# Reviewing a minibinder for an ArsR family regulator

The target is an ArsR family transcriptional regulator from a Thiotrichaceae bacterium, and the starting design is a helical minibinder of 75 residues.

Target sequence: MGRVKEVGKVDDLDLEQTSMVLKALSHPLRLKILCMLGDGSGEVAVQEIVMATGASQSNISQHLSIMRGKGIIKARKDGNRVLYRLGDSRMVELFSMMQEVICDD

Starting design: MKKLSEKEKVKKVKEFLKKFLKLFGVLDKNAEEMLDKSESAKEVLEYGMKNAKSPEQREVAILIATFIAAIEKKS

This is the structural model for those sequences.
Amino acid sequence: MGRVKEVGKVDDLDLEQTSMVLKALSHPLRLKILCMLGDGSGEVAVQEIVMATGASQSNISQHLSIMRGKGIIKARKDGNRVLYRLGDSRMVELFSMMQEVICDD
Amino acid sequence: MKKLSEKEKVKKVKEFLKKFLKLFGVLDKNAEEMLDKSESAKEVLEYGMKNAKSPEQREVAILIATFIAAIEKKS
Repeated sequence: MGRVKEVGKVDDLDLEQTSMVLKALSHPLRLKILCMLGDGSGEVAVQEIVMATGASQSNISQHLSIMRGKGIIKARKDGNRVLYRLGDSRMVELFSMMQEVICDD
Repeated sequence: MKKLSEKEKVKKVKEFLKKFLKLFGVLDKNAEEMLDKSESAKEVLEYGMKNAKSPEQREVAILIATFIAAIEKKS
């Protein structure tokens, strides 16, 4: 059950989401996937992630499912494939900044 | 030439983290002061442990300190 957010008071749900994103940044495979989504201008197919990471499709799909369930990313069907992108404008802004600080060039 | 030191990297990461916490609605005065006053992962952890008002805030502080520590080791 969510709480009504008061001005100047930090919501526990917002803290939990913050922790979740920080943990995602700590997992090597999830971080690589998020860096592949870049500045949020594009979408990435599972097959591209498999090719870039060398991890199995089932392993990558599990990480994508976790991040999708948490709102970090979202999916769109394009014919016979699924495309992933950053989940909202907040994630786009955050991970655009991450490219300069964290991701390998 | 090599003045982009550990200190400069930590400064950039602190600015990223402030924007991060602000975007998520969790940048209160304690969090802002933690990031502004601290010059290292150790100082972030010490401030966070002293001033966190909930287990959830404590966890965020620990994760932030861990993140900064990883950047410090890269320098």

The binder sits on the target through its first and fourth helices. From helix 1, Phe16, Phe20, Leu23 and Phe24 cover a largely nonpolar surface formed by two target stretches, Gln17 to Leu22 and Arg90 to Ile102. In the following loop, Val26 rests against target Val10, Asp14, Leu15 and Thr18. Helix 4 lays Val60, Leu63 and Phe67 along the target helix running from Leu15 to Leu25, and its Glu59 forms a salt bridge with target Lys23.

Every structure and outcome here is computed, and no binding has been measured. Each round changes the working design, the best so far, and is judged against it.

## Round 1: Phe16Val/Asp28Trp/Leu63Tyr

The calculation strongly disfavors these changes. It cannot place the variant reliably, so the new contacts are unknown. Valine may be too short to replace Phe16 against target Leu94, Met97, Met98 and Ile102, and tyrosine may crowd target Ser19, Leu22 and Lys23. Tryptophan also adds bulk where Asp28 meets target Val10. The starting design stays.

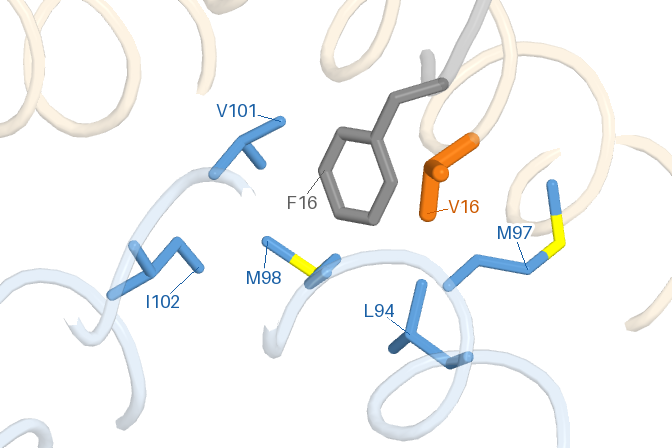
Phe16Val near target Leu94, Met97, Met98 and Ile102, with the old side chain in gray, the new one in orange and target residues in blue. Dashes in these pictures mark polar contacts in a single prediction; the text follows the consensus of the predictions, so the two can differ.

## Round 2: Leu63Ala/Thr66Asp/Lys74Phe

This set is favored and becomes the working design. Lys74 only grazes target Ile102, whereas Phe74 lies against target Pro28, Leu31, Lys32 and Cys35. Ala63 keeps leucine's partners with less bulk, and Asp66 just reaches target Ser26. Binder Phe67 also gains target Leu22 and a backbone hydrogen bond to Ser26. Helix 4 may be seating more closely, though no single change can take the credit.

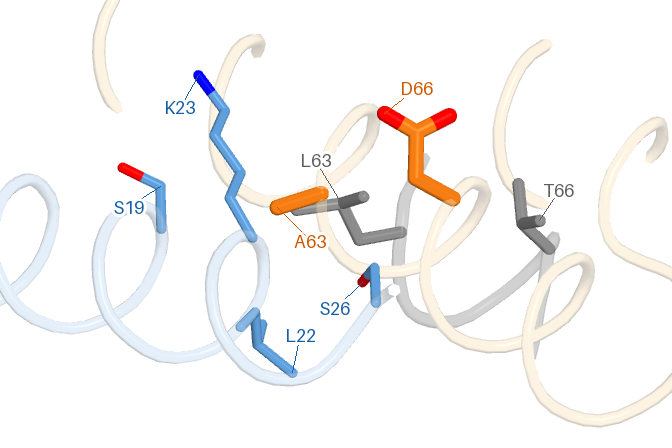
Leu63Ala and Thr66Asp beside target Ser19, Leu22, Lys23 and Ser26.

## Round 3: Phe20Met/Phe67Ile

The pair is strongly disfavored and is dropped. Met20 keeps target Val21, Leu22 and Leu94 but gives up Thr18 and Leu25. Ile67 loses target Ile102 and the backbone hydrogen bond to Ser26. Binder Ala63 and Phe74 lose contacts too, suggesting that removing both rings loosens helix 4 along the target.

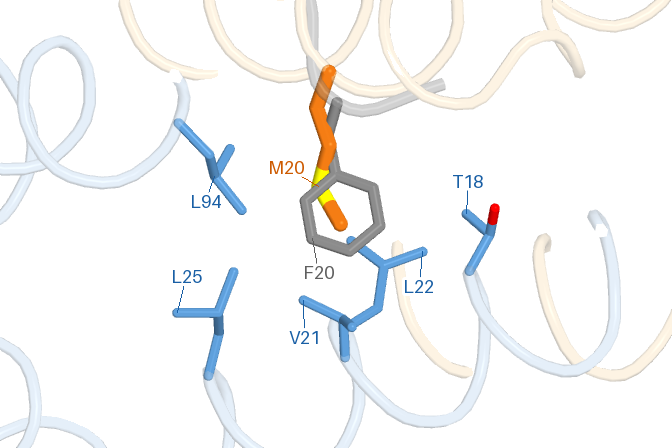
Phe20Met among target Thr18, Val21, Leu22, Leu25 and Leu94.

## Round 4: Phe16Leu/Glu59Trp/Ala70Gln

These changes are disfavored, and the working design stands. Leu16 retains target Leu94, Met97 and Met98 but falls short of Ile102. Trp59 trades the salt bridge to target Lys23 for contact with target Glu16, while Gln70 meets target Ser26 as alanine does. The shorter reach and the lost charge pair are both plausible costs.

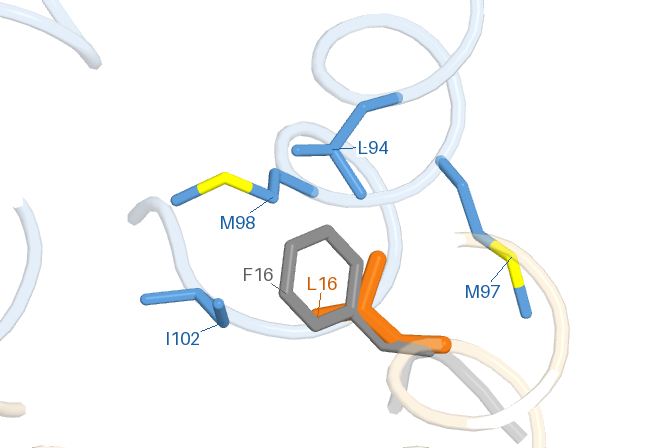
Phe16Leu facing target Leu94, Met97, Met98 and Ile102.

## Round 5: Val13Tyr/Phe24Gln/Val26Ile

The calculation disfavors this combination, so it is not kept. Phe24 spans target Gln17, Thr18, Val21, Arg90 and Met91, whereas Gln24 keeps only Thr18. Its new hydrogen bond there probably cannot repay so much lost packing. Ile26 loses target Val10, and Tyr13 lacks even valine's light touch on target Val101.

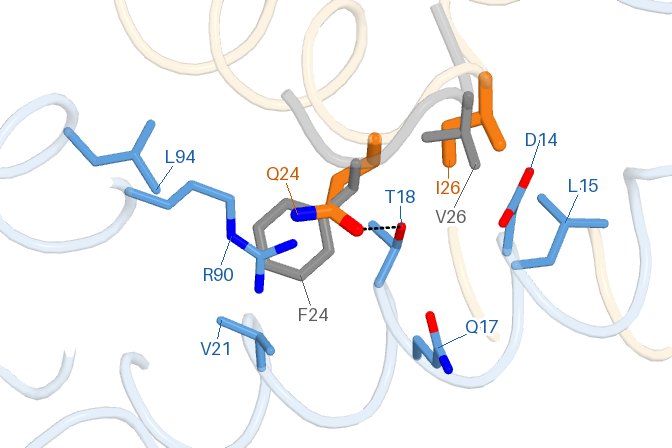
Phe24Gln and Val26Ile near target Leu15, Gln17, Thr18, Val21 and Arg90.

## Round 6: Val26Leu/Ala63Phe/Phe74Lys

Strongly disfavored by the calculation, this variant has no dependable modelled position and is set aside. Lys74 removes the ring from the patch around target Pro28 and Leu31. Leu26 and Phe63 add bulk where smaller residues already touch the target, near Leu15 and Leu22 respectively. Crowding is possible, but there are no new contacts to confirm it.

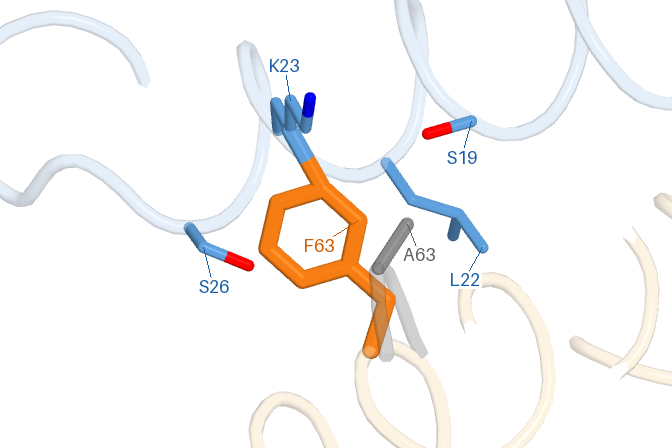
Ala63Phe beside target Ser19, Leu22, Lys23 and Ser26.

## Round 7: Lys12Asn/Glu15Leu

The calculation is essentially indifferent, and the working design is retained. Asn12 rests on target Val101 as lysine does and adds a hydrogen bond to its backbone. Leu15 brushes the same residue, where Glu15 has no consistent partner, while binder Phe67 loses target Ile102. This edge of helix 1 appears tolerant.

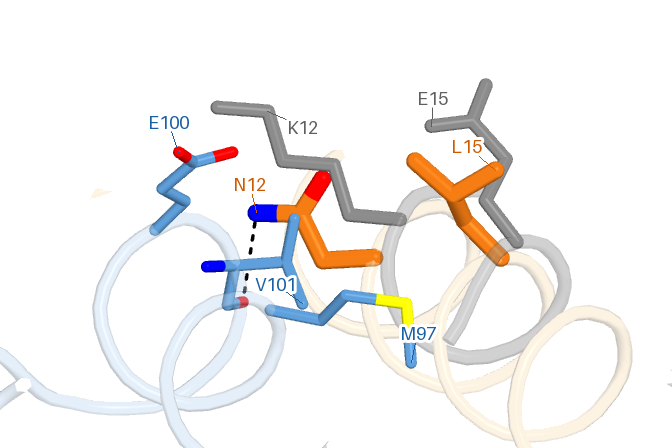
Lys12Asn and Glu15Leu near target Met97, Glu100 and Val101.

## Round 8: Glu56Gly/Ala70Val

Both changes are carried forward, as the calculation favors the pair. Glu56 sits close to target Asp12 and Glu16, and glycine presumably relieves that repulsion between negative charges while barely meeting target Leu15. Val70 extends alanine's contact with target Ser26 to His27 and Pro28. Binder Lys12 also gains a salt bridge to target Glu100, although Phe16 slips off target Ile102.

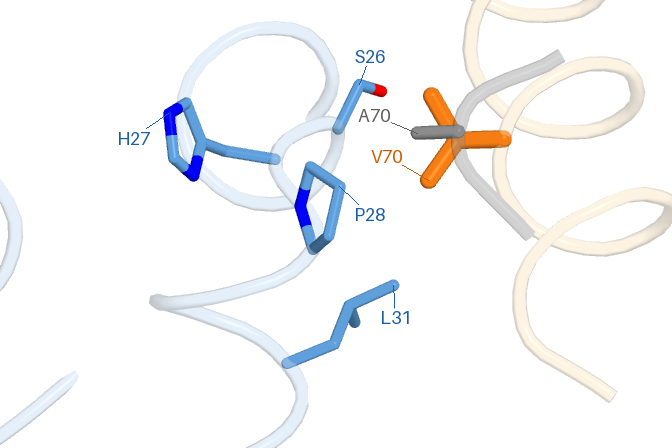
Ala70Val beside target Ser26, His27, Pro28 and Leu31.

## Round 9: Lys19Phe/Phe20Ala/Ile64Met

This set is favored and gives the new working design. Phe19 meets the same target residues as lysine, Glu93, Leu94 and Met97, with a ring that should suit the latter two better. Ala20 surrenders phenylalanine's broad packing and only grazes target Leu94. Met64, like isoleucine, scarcely reaches target Leu22.

Elsewhere, binder Met1 picks up target Ile102, and Met1 and Lys2 make backbone hydrogen bonds with target Asp104, while the Lys12 salt bridge goes. Helix 1 may have resettled, but the contacts do not fully explain why losing Phe20 is tolerated.

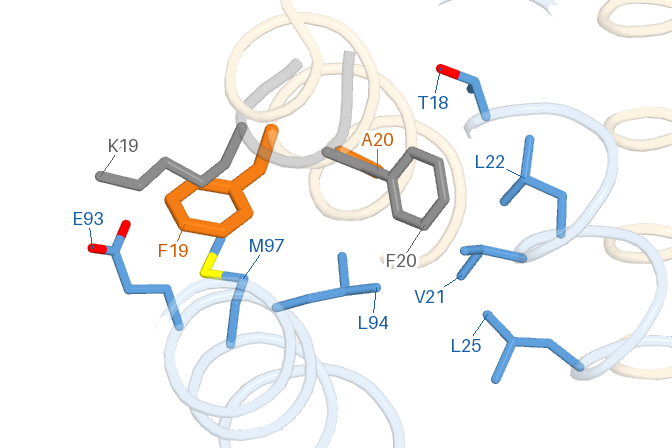
Lys19Phe and Phe20Ala near target Val21, Leu22, Glu93, Leu94 and Met97.

## Round 10: Leu23Met/Phe74Gly

The pair is disfavored and goes no further. Met23 preserves leucine's contacts with target Arg90, Glu93 and Leu94. Gly74 has no side chain to hold target Leu31, the remaining partner of Phe74, although binder Phe67 now reaches it. The missing ring may be the cost, along with the loss of the Met1 and Lys2 contacts.

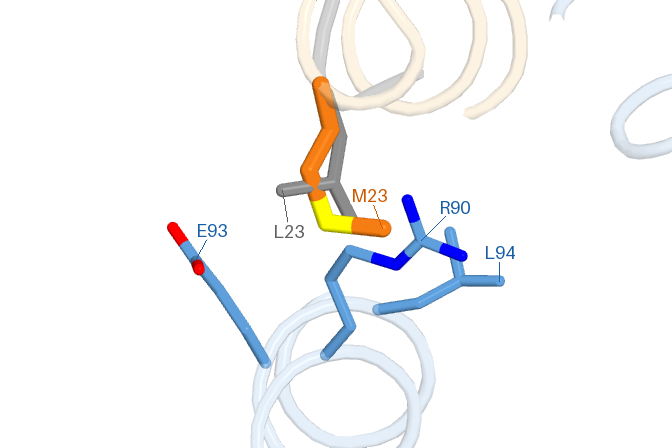
Leu23Met against target Arg90, Glu93 and Leu94.

## Round 11: Glu15Ile/Ala63Phe

Disfavored by the calculation, these changes are discarded. Binder Glu15 now lies against target Met97, a contact Ile15 does not keep. Phe63 touches target Leu22 and Lys23, where alanine touches Ser19 and Leu22. A ring can therefore be accommodated here, though it may shift the binder, since Phe24 loses target Gln17 and Met1 loses target Ile102.

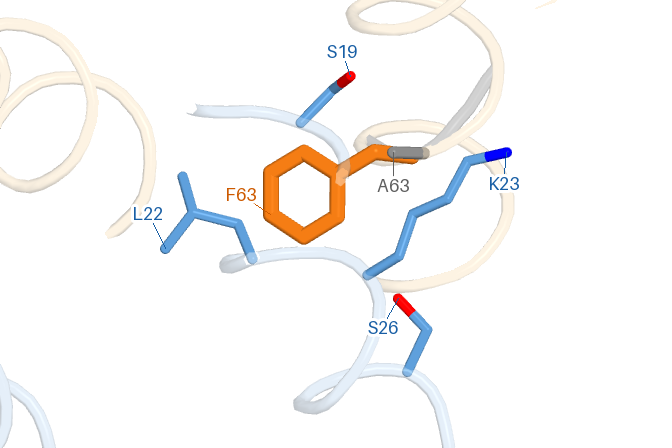
Ala63Phe next to target Ser19, Leu22, Lys23 and Ser26.

## Round 12: Phe19Asn/Phe24Gln

The calculation strongly disfavors this pair, leaving the working design as it is. Asn19 keeps target Met97 but loses Glu93 and Leu94. Gln24 again holds only target Thr18, and binder Leu23 comes away from target Arg90. Smaller polar side chains probably leave the nonpolar surface around target Val21 and Leu94 poorly covered.

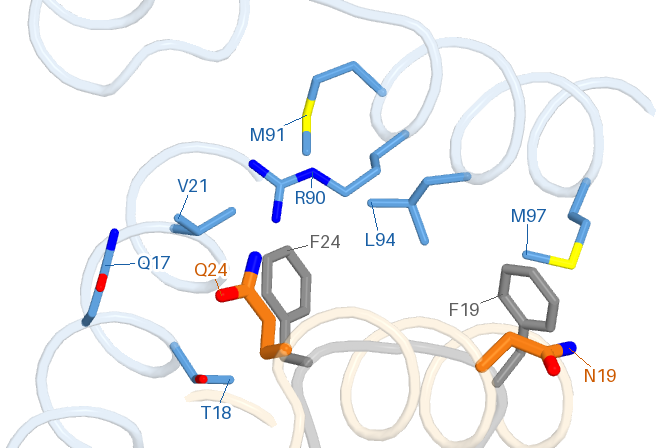
Phe24Gln and Phe19Asn near target Thr18, Val21, Arg90, Leu94 and Met97.

## Round 13: Lys12Arg/Phe24Ala

This variant is also strongly disfavored and is not adopted. Arg12 preserves lysine's charge and its contact with target Val101. Ala24 keeps target Thr18 but abandons Gln17, Val21, Arg90, Met91 and Leu94, and the binder's N-terminal contacts disappear. Given how conservative the change at position 12 is, the loss of Phe24 is the likelier cause.

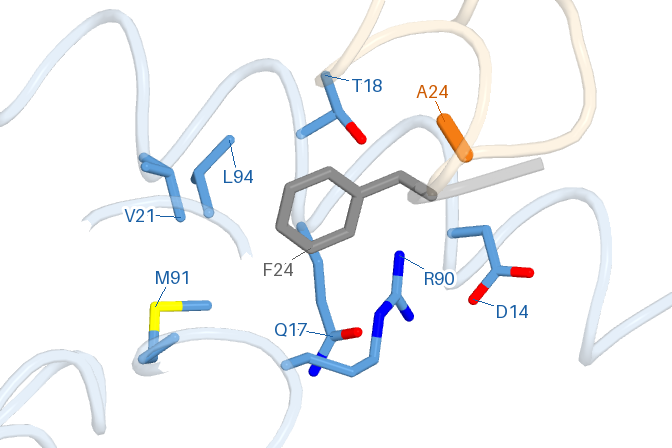
Phe24Ala facing target Gln17, Thr18, Val21, Arg90, Met91 and Leu94.

## Round 14: Lys2Ala/Phe19Lys

The changes are disfavored, and neither is kept. Ala2 loses the backbone hydrogen bond to target Asp104. Lys19 now touches only target Met97, without the Glu93 and Leu94 contacts it makes before round 9. Phenylalanine seems the better fit in the present setting, though the change at position 2 may contribute.

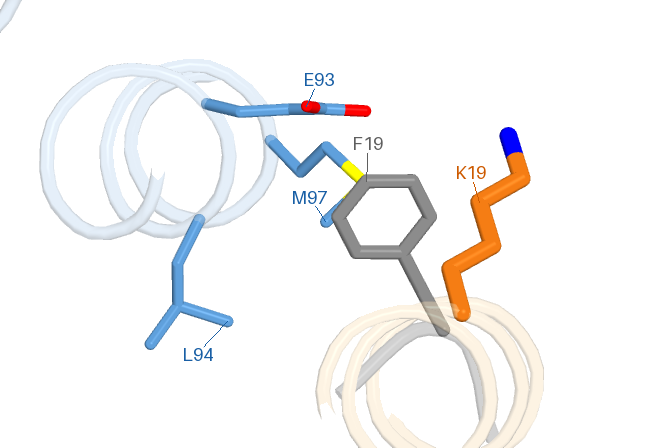
Phe19Lys beside target Glu93, Leu94 and Met97.

## Round 15: Phe19Leu/Asp28Ser/Val70Thr

The calculation disfavors this set, and the working design holds. Leu19 covers target Leu94 and Met97 but misses Glu93, and Ser28 has only a faint contact with target Val10, where aspartate sits firmly. Thr70 reaches target Ser26, His27 and Pro28, while Val70 by now touches only Ser26. That gain apparently does not offset the losses, which include the Met1 and Lys2 contacts.

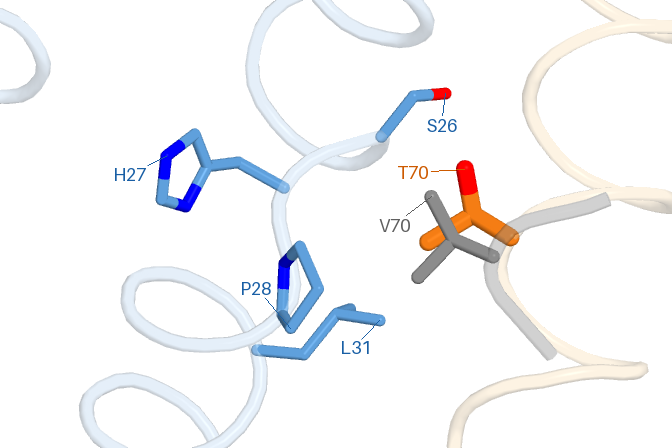
Val70Thr near target Ser26, His27, Pro28 and Leu31.

## Round 16: Glu15Arg/Val26Glu/Phe74Trp

These changes are strongly disfavored and are left behind. Glu26 loses valine's whole footing on target Val10, Asp14, Leu15 and Thr18, plausibly because a negative charge suits neither the nonpolar side chains nor Asp14. Arg15 only skims target Met97 and Val101, and the N-terminal contacts go. Trp74 adds target Pro28 and Lys32 to Leu31 without rescuing the variant.

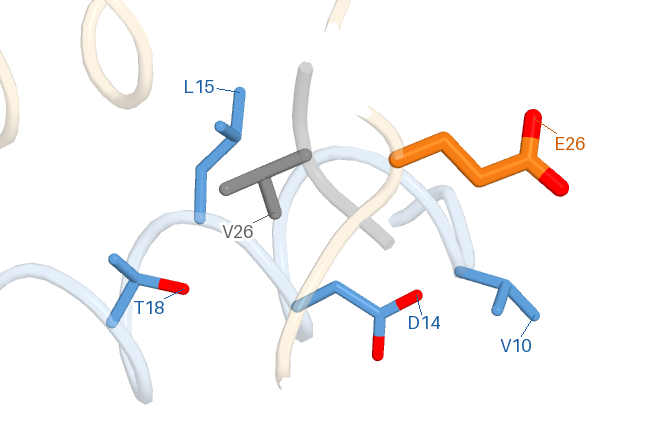
Val26Glu beside target Val10, Asp14, Leu15 and Thr18.

## Round 17: Phe16Val/Leu23Lys

The pair is disfavored, so the working design is unchanged. Val16 keeps target Met97 and Met98 but loses Leu25, Leu94 and Ile102. Binder Lys23 still meets target Arg90 and forms a salt bridge with Glu93, yet leaves Leu94. The new charge pair seems not to compensate for the lost packing and N-terminal contacts.

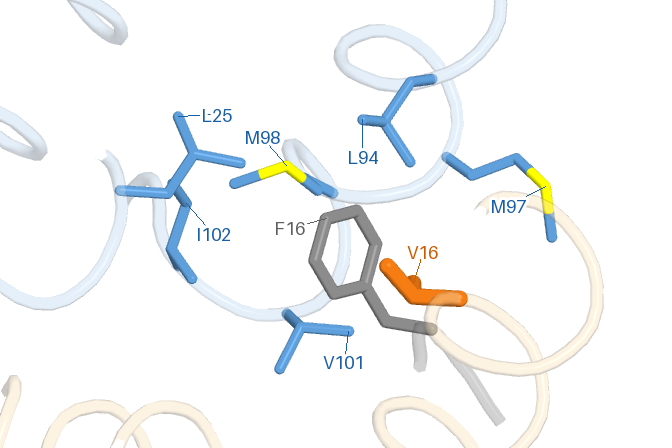
Phe16Val facing target Leu25, Leu94, Met97, Met98 and Ile102.

## The final design

The best design overall comes from round 9 and carries Lys19Phe/Phe20Ala/Glu56Gly/Leu63Ala/Ile64Met/Thr66Asp/Ala70Val/Lys74Phe. The calculation strongly favors it over the start and predicts its interface with confidence.

Final sequence: MKKLSEKEKVKKVKEFLKFALKLFGVLDKNAEEMLDKSESAKEVLEYGMKNAKSPGQREVAIAMADFIAVIEKFS

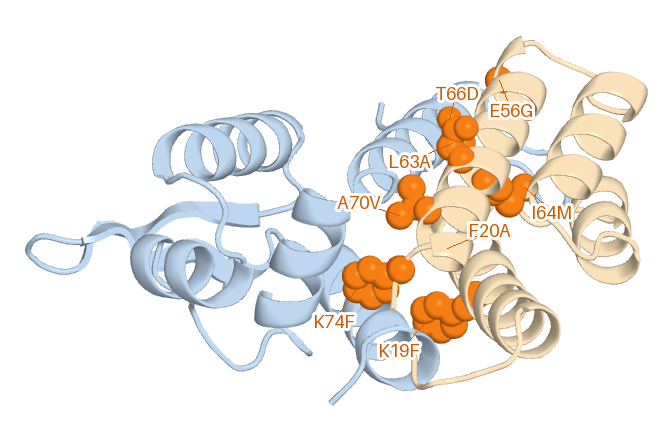
The final complex, with the target in pale blue, the binder in pale orange and side chains that differ from the start as orange spheres.

## What this target wants from a binder

The predictions favor broad nonpolar cover of the target surface around Val21, Leu94, Met97 and Met98. Binder Phe16, Phe19, Leu23 and Phe24 supply it, with Phe24 bridging two target helices. Every variant that shrinks one of these rings is disfavored, although changes always come in groups. Position 20 can be small, at least alongside Phe19 and Met64. In the loop, the predictions favor compact, nonpolar Val26 against target Val10 and Leu15.

Along helix 4, the favored design has an uncharged residue at 56, Glu59 paired with target Lys23, Val60 near target Leu15 and a small side chain at 63. Phe67 covers target Leu25, Val70 meets target Ser26, and Phe74 just beyond the helix reaches target Leu31. The binder's N-terminal contacts with target Ile102 and Asp104 often vanish in disfavored variants, which may be either a cause or a symptom.

The predictions argue against acidic side chains near target Asp12, Asp14 and Glu16, aromatic bulk at binder position 63, and trading broad nonpolar packing for an isolated hydrogen bond or salt bridge.